User: The target is a Rieske domain-containing protein from a Gammaproteobacteria bacterium.

Target sequence: MQRRSFIKLCTAFAAGIAARPQLLAAAEGPVQERQRVRLVDVAGRPLIPDNLEVGRNYLFHYPYRGTPCFLIRLPFDTVKAGIELKTEDGTSYRWRGGVGEGGQVVAFSAICSHLMTHPTKKIAFIHHYHGKASGLAGRTDVIACCAHGSVFDPAAGGKVIAGPAPQPLTAILLEQDEAGVIHAVGTQGADFYHQFLRTFKRELRKEFGRGVADDPVEGDARVRALDRYSRKIIDC

Starting minibinder: QDDDDDDDDDDDLYEALAKLDKSQQDLPFMKLELVIQKRILKNMEEDGKNPKKDKKYQKEYDKMKKEYDEVKKIYEEKKKQ

Backbone model:
Amino acid sequence: MQRRSFIKLCTAFAAGIAARPQLLAAAEGPVQERQRVRLVDVAGRPLIPDNLEVGRNYLFHYPYRGTPCFLIRLPFDTVKAGIELKTEDGTSYRWRGGVGEGGQVVAFSAICSHLMTHPTKKIAFIHHYHGKASGLAGRTDVIACCAHGSVFDPAAGGKVIAGPAPQPLTAILLEQDEAGVIHAVGTQGADFYHQFLRTFKRELRKEFGRGVADDPVEGDARVRALDRYSRKIIDC
Amino acid sequence: QDDDDDDDDDDDLYEALAKLDKSQQDLPFMKLELVIQKRILKNMEEDGKNPKKDKKYQKEYDKMKKEYDEVKKIYEEKKKQ
């Protein structure tokens, strides 16, 4: 369903772009529309961008109850909204960017696009680095996965900048409502959630319980700092 | 349900990796890669029993199988050392 709708949209959009060449560079590409979910803190209070510390790695689950995401308020004026990216199968898209002033609040799947290393309550081998440089990247302000050395740039739509990952991190699409409250509304880029949920079925059952991890998140998603979610965070 | 595979090793492997310095992690990370690739291949094989699967799935399977065989060969060679 979702792919057929996006294919028709892309075809119609491409035809329109051909008639007006300057619009070719503005083409967004396919988006996976998903349920609208409000982001809240651990006490259930709605989140706005000012509630987030710059550079701190936050975690929530979306679009499924078992699929972790990072939420990050990047340094002001670093986000490259509209950057052209490509999935492993060759599909092009332009990253929508973030919300808040300068688009500084961004979100990505916390599932490494190489072989799906992801944070659990026990341990995280993938996380965002701010202030202190990642040894793999030799710089700060990256997301790095220690399992096999993939490094991603959250200011550039989760673009791969080092290591074996074949495509960017899946972007989580955010919107603010009229009160400024952050909502997740979809994903952009790679779509391997079905493969993830199937491949890690046993681990997800142990962590979330039987039949929970592949249910959609509805209503609210609770946001925690990663260091309040994973007991160990491993640097590389 | 048949529990003769190594799926439970994944949790233990992550915890064991957290205790090793970087020079000692090569072999356990290769084992993790093989476990994940084996699960993906098994899922694709189950899907491939459907004769209506398109050639895209077969191409992806062949690619992953080649990668798995290459990693497994290196892993078994290093394991002997």
């Amino acid at each position: 369903m979702q792919r057929r709708s996006f294919i028709k949209l892309c075809t119609a959009f491409a035809a329109g772009i051909a008639a007006r060449p300057q619009l070719l560079a503005a083409a967004e590409g396919p988006v996976q529309e998903r349920q609208r979910v409000r982001l809240v803190d651990v006490a259930g209070r709605p989140l706005i961008p000012d509630n987030l510390e710059v550079g701190r790695n936050y975690l929530f689950h979306y679009p499924y109850r078992g699929t972790p995401c990072f939420l990050i308020r990047l340094p002001f004026d670093t986000v490259k909204a509209g950057i052209e990216l490509k999935t492993e199968d060759g599909t092009s898209y332009r990253w929508r960017g973030g919300v808040g002033e300068g688009g500084q609040v961004v979100a990505f799947s916390a599932i490494c696009s190489h072989l799906m290393t992801h944070p659990t309550k026990k341990i995280a081998f993938i996380h965002h680095y701010h202030g202190k440089a990642s040894g793999l990247a030799g710089r700060t302000d990256v997301i790095a996965c220690c399992a096999h050395g993939s490094v991603f740039d959250p200011a550039a739509g989760g673009k791969v900048i080092a290591g074996p990952a074949p495509q960017p991190l899946t972007a989580i699409l955010l919107e603010q409502d009229e009160a400024g409250v952050i909502h997740a509304v979809g994903t952009q880029g790679a779509d391997f959630y079905h493969q993830f949920l199937r491949t890690f079925k046993r681990e997800l059952r142990k962590e979330f319980g039987r039949g929970v991890a592949d249910d959609p998140v509805e209503g609210d998603a609770r946001v925690r700092a990663l260091d309040r979610y994973s007991r160990k965070i491993i640097d590389c | 349900q048949d529990d003769d595979d190594d799926d439970d090793d994944d949790d233990d492997l992550y915890e064991a990796l957290a205790k090793l310095d970087k020079s000692q992690q090569d072999l356990p990370f290769m084992k993790l890669e093989l476990v994940i690739q084996k699960r993906i291949l098994k899922n694709m094989e189950e899907d491939g029993k459907n004769p209506k699967k398109d050639k895209k799935y077969q191409k992806e399977y062949d690619k992953m199988k080649k990668e798995y065989d290459e990693v497994k060969k290196i892993y078994e060679e290093k394991k002997k050392q």

Reply: All structures and outcomes here are computed predictions, so real binding may differ.

User: The first trial swaps the binder's D to S at position 5 and R to Q at position 39. D5 has no steady partner; R39 hydrogen-bonds to target T199's backbone and salt-bridges target E203. How does predicted binding compare with the start?

Reply: It is predicted to bind far worse, with no reliable placement. Losing arginine's polar links is the likelier cause.

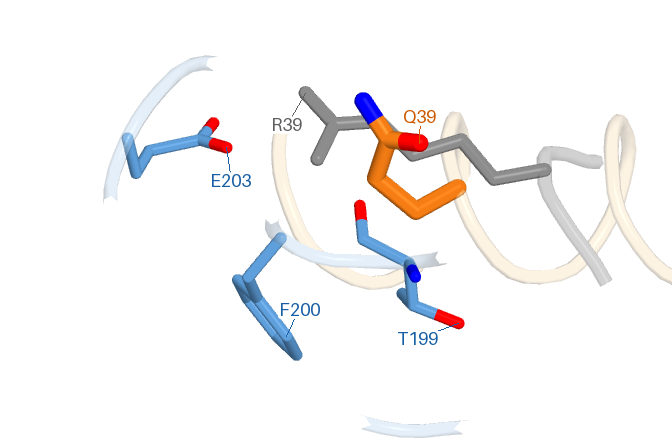
R to Q at position 39 (old side chain gray, new orange), with target T199, F200 and E203 (blue). Throughout, dashed lines are the polar contacts of just the one model drawn; a bond that most other predictions lack is treated as absent in the text.

User: Next come A to E at position 18, N to T at 43 and E to L at 46. A18 touches target I123; the others bond with target R198. What is the consequence?

Reply: Predicted binding becomes much weaker, and the binder's position is uncertain. Target R198 may need its polar partners.

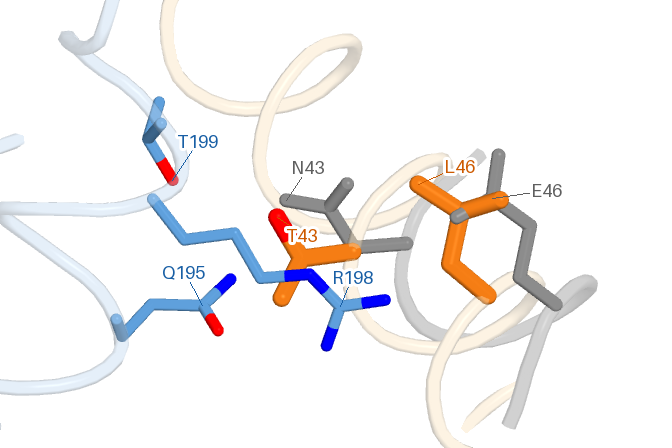
N to T at position 43 and E to L at 46, overlaid on the earlier pose, with target Q195, R198 and T199.

User: What happens with K to E at position 22, D to N at 47 and K to I at 63? K22 lacks steady contacts; D47 and K63 salt-bridge target R198 and E88, respectively.

Reply: Predicted affinity falls sharply. No dependable complex emerges, plausibly because both charge pairs disappear.

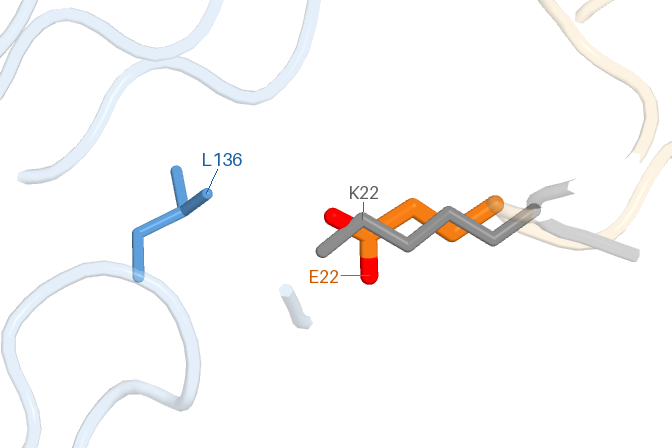
K to E at position 22, overlaid on the earlier pose, with target L136.

User: Do L to I at position 17, E to Y at 33 and I to V at 40 improve predicted affinity? L17 meets target F125, E33 target L115 and H148, and I40 target Q195.

Reply: No, predicted affinity drops steeply. Tyrosine might crowd its site, but there is no trustworthy pose to check.

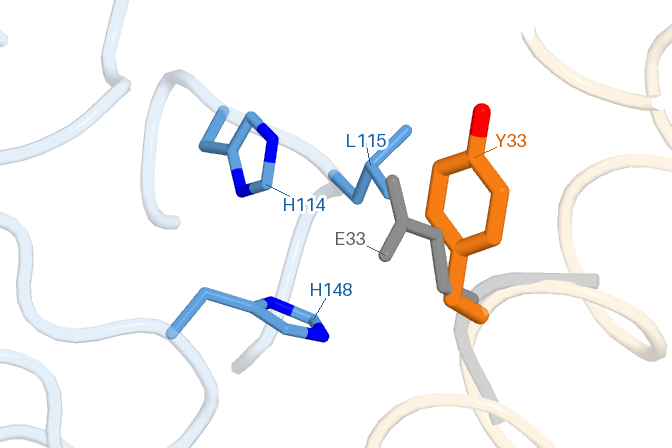
E to Y at position 33, overlaid on the earlier pose, with target H114, L115 and H148.

User: Take I to M at position 36 and K to D at 56. I36 rests against target L115 and F200; K56 grazes target D89. Is this variant expected to bind less well?

Reply: Yes, much less well in the prediction, with no clear placement. Methionine may fit the hydrophobic patch poorly, or aspartate may repel target D89.

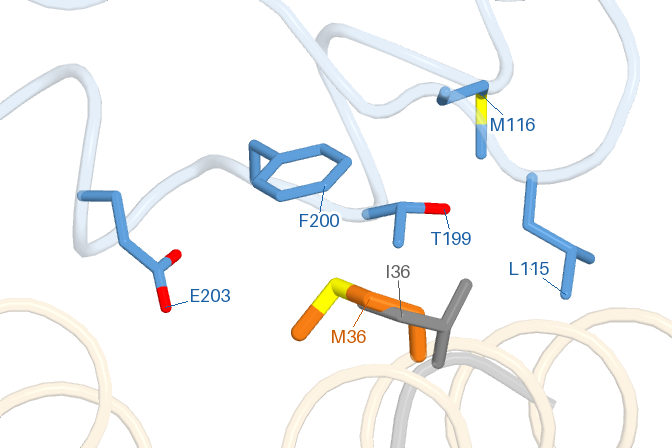
I to M at position 36, with target L115, M116, T199, F200 and E203.

User: Now E to Q at position 15, A to F at 18 and D to Y at 47. The originals contact target K122, I123 and R198, respectively. How does this compare?

Reply: It is predicted to bind far worse and finds no convincing position. Removing two salt bridges while adding bulky rings could explain that.

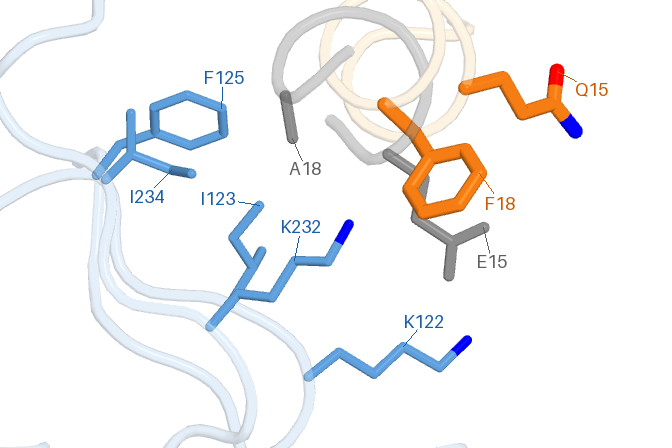
A to F at position 18 and E to Q at 15, overlaid on the earlier pose, with target K122, I123, F125, K232 and I234.

User: What follows from D to L at position 10 and E to Q at 33? D10, in helix 1, brushes target E203; E33, in helix 2, lies against target L115 and H148.

Reply: Predicted binding becomes much stronger, and both swaps enter the working design. Binder L10 packs against target F200 and E203, with a backbone hydrogen bond to the latter, while Q33 keeps the same partners. Binder D9 gains a salt bridge to target K206, though it also nears target E203. Replacing an acid beside an acid with a hydrophobic residue probably helps, as may removing charge beside target L115; neither swap is isolated.

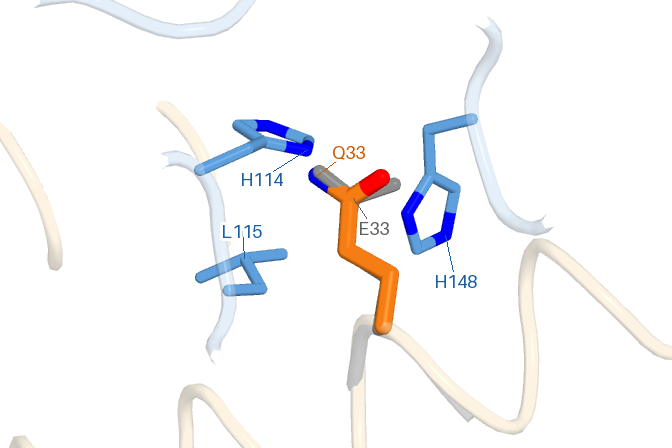
E to Q at position 33, with target H114, L115 and H148.

User: What happens with L to A at position 20, F to M at 29 and N to A at 50? Only F29 has steady contacts: target F125, C146, A147 and H148.

Reply: Predicted affinity rises, and all three join the working design. Binder M29 retains target A147 and the backbone hydrogen bond to H148. Binder K56 settles against target D89, while binder E15 loses its bridge to target K122. These contacts do not clearly explain the gain.

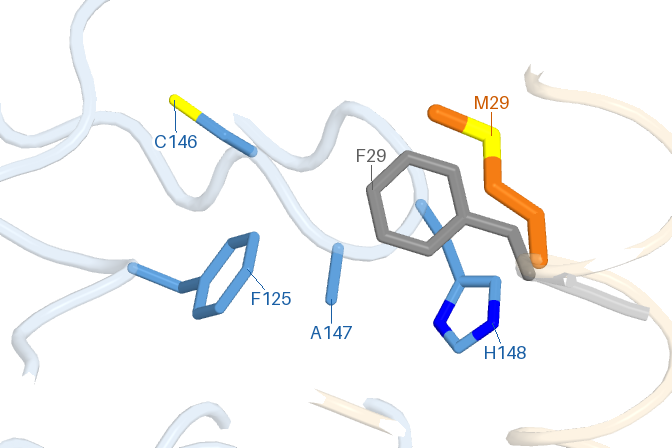
F to M at position 29, with target F125, C146, A147 and H148.

User: Do D to T at position 8 and I to M at 40 improve predicted affinity? Loop residue D8 skims target R202 and E203; I40 touches target M116 and Q195.

Reply: No, predicted affinity drops greatly. The binder shifts: its M40 meets target L115, T199 and F200, its T8 has no steady partner, and its L10 loses the backbone bond to target E203. Either swap could be responsible.

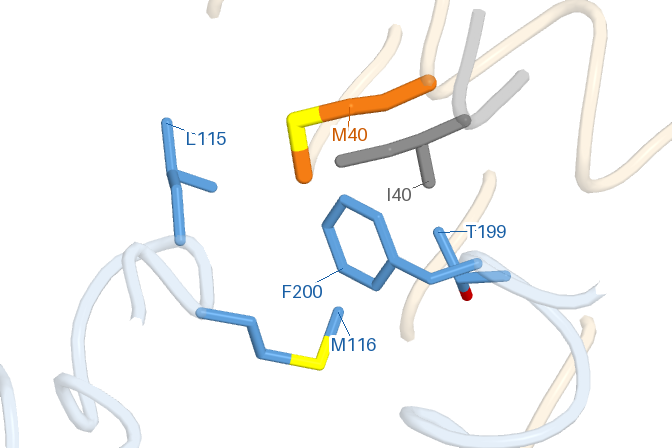
I to M at position 40, old binder overlaid on the new pose, with target L115, M116, T199 and F200.

User: Consider D to N at position 11, L to E at 32 and E to K at 60. D11 touches target E203 and salt-bridges target K206, L32 meets target H148, and E60 lacks steady contacts. Is predicted binding weaker?

Reply: Yes, predicted binding is far weaker, without a reliable pose. The lost charge pair or lost leucine packing may be why.

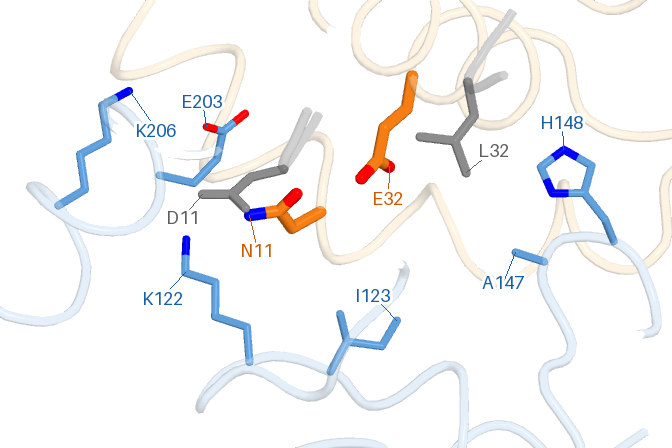
D to N at position 11 and L to E at 32, with target K122, I123, A147, H148, E203 and K206.

User: How does the binder compare after D to I at position 5, D to T at 8 and E to K at 60? Only D8 reaches the target, lightly, at R202 and E203.

Reply: It is predicted to bind far worse. The binder shifts again, its K60 meeting target M116 and its D11 leaving target E203 for T120 and K122. The recurring shift suggests position 8 matters.

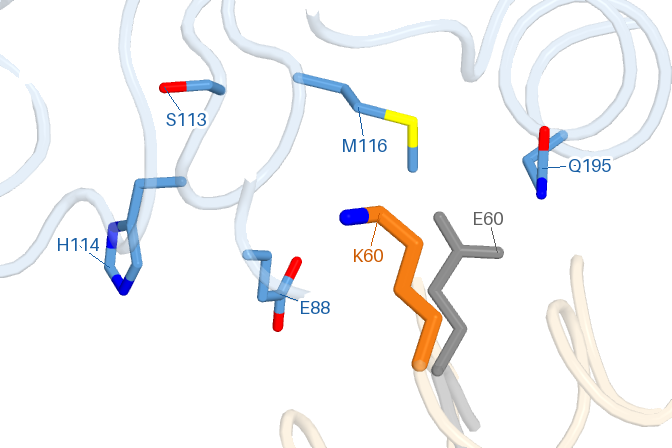
E to K at position 60, old binder overlaid on the new pose, with target E88, S113, H114, M116 and Q195.

User: What is the consequence of L to E at position 32 and K to R at 65? L32 leans on target H148; K65 has no steady partner.

Reply: Predicted binding becomes much weaker, with placement uncertain. Both variants carrying E32 fare badly, suggesting this position needs nonpolar packing.

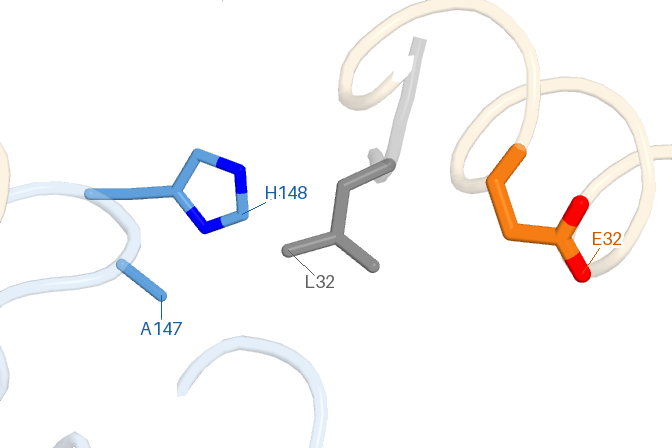
L to E at position 32, overlaid on the earlier pose, with target A147 and H148.

User: What happens with E to K at position 60 and E to D at 76? Both sit in helix 3 without steady target contacts.

Reply: Predicted affinity holds about steady, and the working design stays. Binder K60 grazes target E88 and Q195, while binder K56 loses target D89, a pairing that seems dispensable.

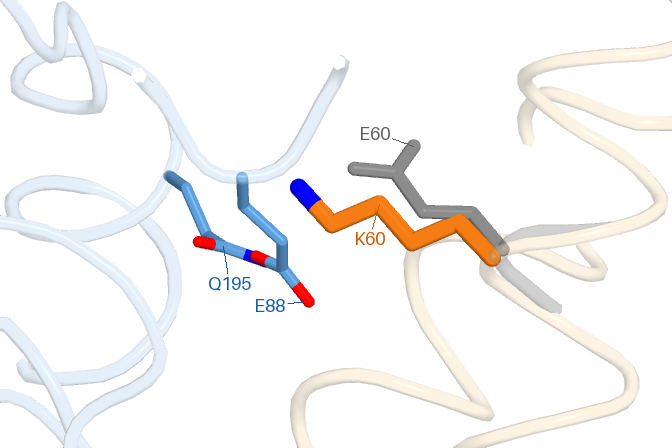
E to K at position 60, with target E88 and Q195.

User: Do D to E at position 7, L to I at 10 and R to I at 39 improve predicted affinity? D7 bonds with target R202, L10 contacts target F200 and E203, and R39 bonds with target T199 and E203.

Reply: No, predicted affinity drops. The isoleucines keep the packing, but all three positions lose their hydrogen bonds or salt bridges, which probably accounts for the decline.

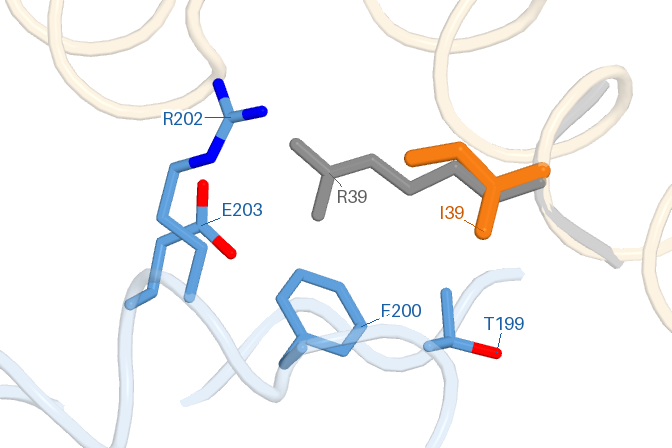
R to I at position 39, with target T199, F200, R202 and E203.

User: Take D to A at position 6, L to V at 17 and Q to T at 37. D6 makes a backbone hydrogen bond to target R202; L17 touches target F125, and Q37 target L115. Is this expected to bind less well?

Reply: No, it is predicted to bind about as well; the working design stays. Binder V17 still reaches target F125, while A6 and T37 only brush their partners. Smaller residues seem tolerated here.

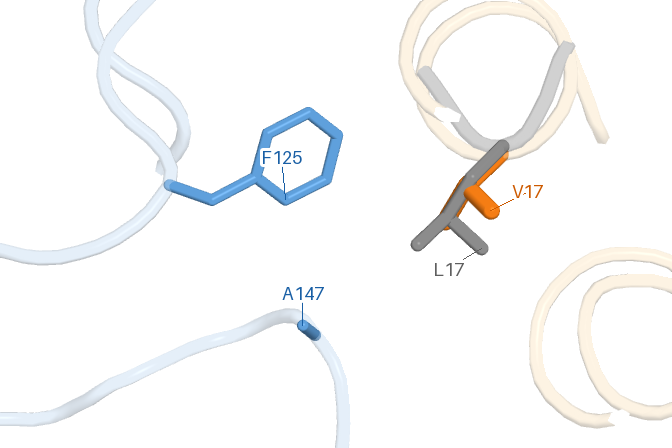
L to V at position 17, with target F125 and A147.

User: How does the binder compare with just D to T at position 8 and E to K at 60? D8 lightly touches target R202 and E203; E60 has no steady partner.

Reply: It is predicted to bind far worse. The shift returns, with binder K60 against target M116 and binder L10's backbone bond gone. Since K60 is tolerated alongside D76, and every T8 variant shifts, threonine is the likely cause. The faint contacts of binder D8 do not explain why.

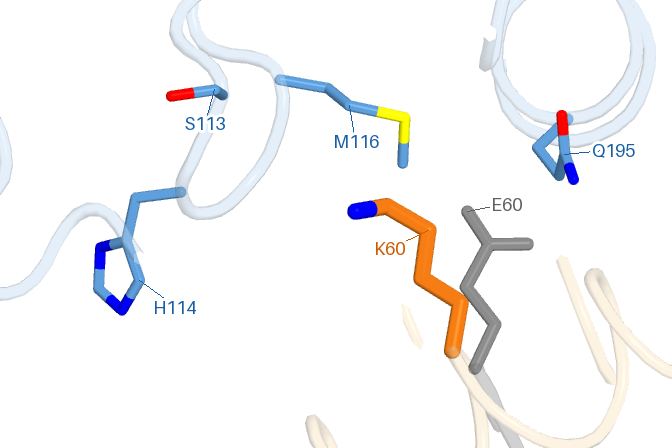
E to K at position 60, old binder overlaid on the new pose, with target S113, H114, M116 and Q195.

User: Which design comes out best, and what does this target want?

Reply: The best carries D to L at position 10, L to A at 20, F to M at 29, E to Q at 33 and N to A at 50. It is predicted to bind far better than the start, with a confidently modelled interface.

Final sequence: QDDDDDDDDLDDLYEALAKADKSQQDLPMMKLQLVIQKRILKNMEEDGKAPKKDKKYQKEYDKMKKEYDEVKKIYEEKKKQ

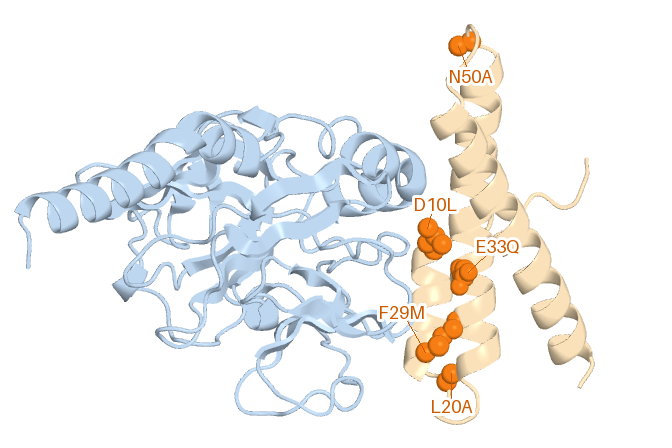
The final complex, target pale blue and binder pale orange, with changed side chains as orange spheres.

The predictions favor hydrophobic binder residues on the target's nonpolar and aromatic surfaces: L10 and I36 on target F200, Y14, L17 and A18 on target F125, M29 and L32 on target A147 and H148, and I40 on target M116. Neutral Q33 appears to suit target L115 and H148.

Around these, they favor complementary charges: binder R39 and K63 for target E203 and E88, and binder acids at 7 for target R202, at 9 and 11 for target K206, and at 47 for target R198.

Although swaps come in groups, leaving individual roles inferred, the predictions favor keeping binder D8 and avoiding glutamate at 32, large residues at 18, and loss of charge at 39 or 47.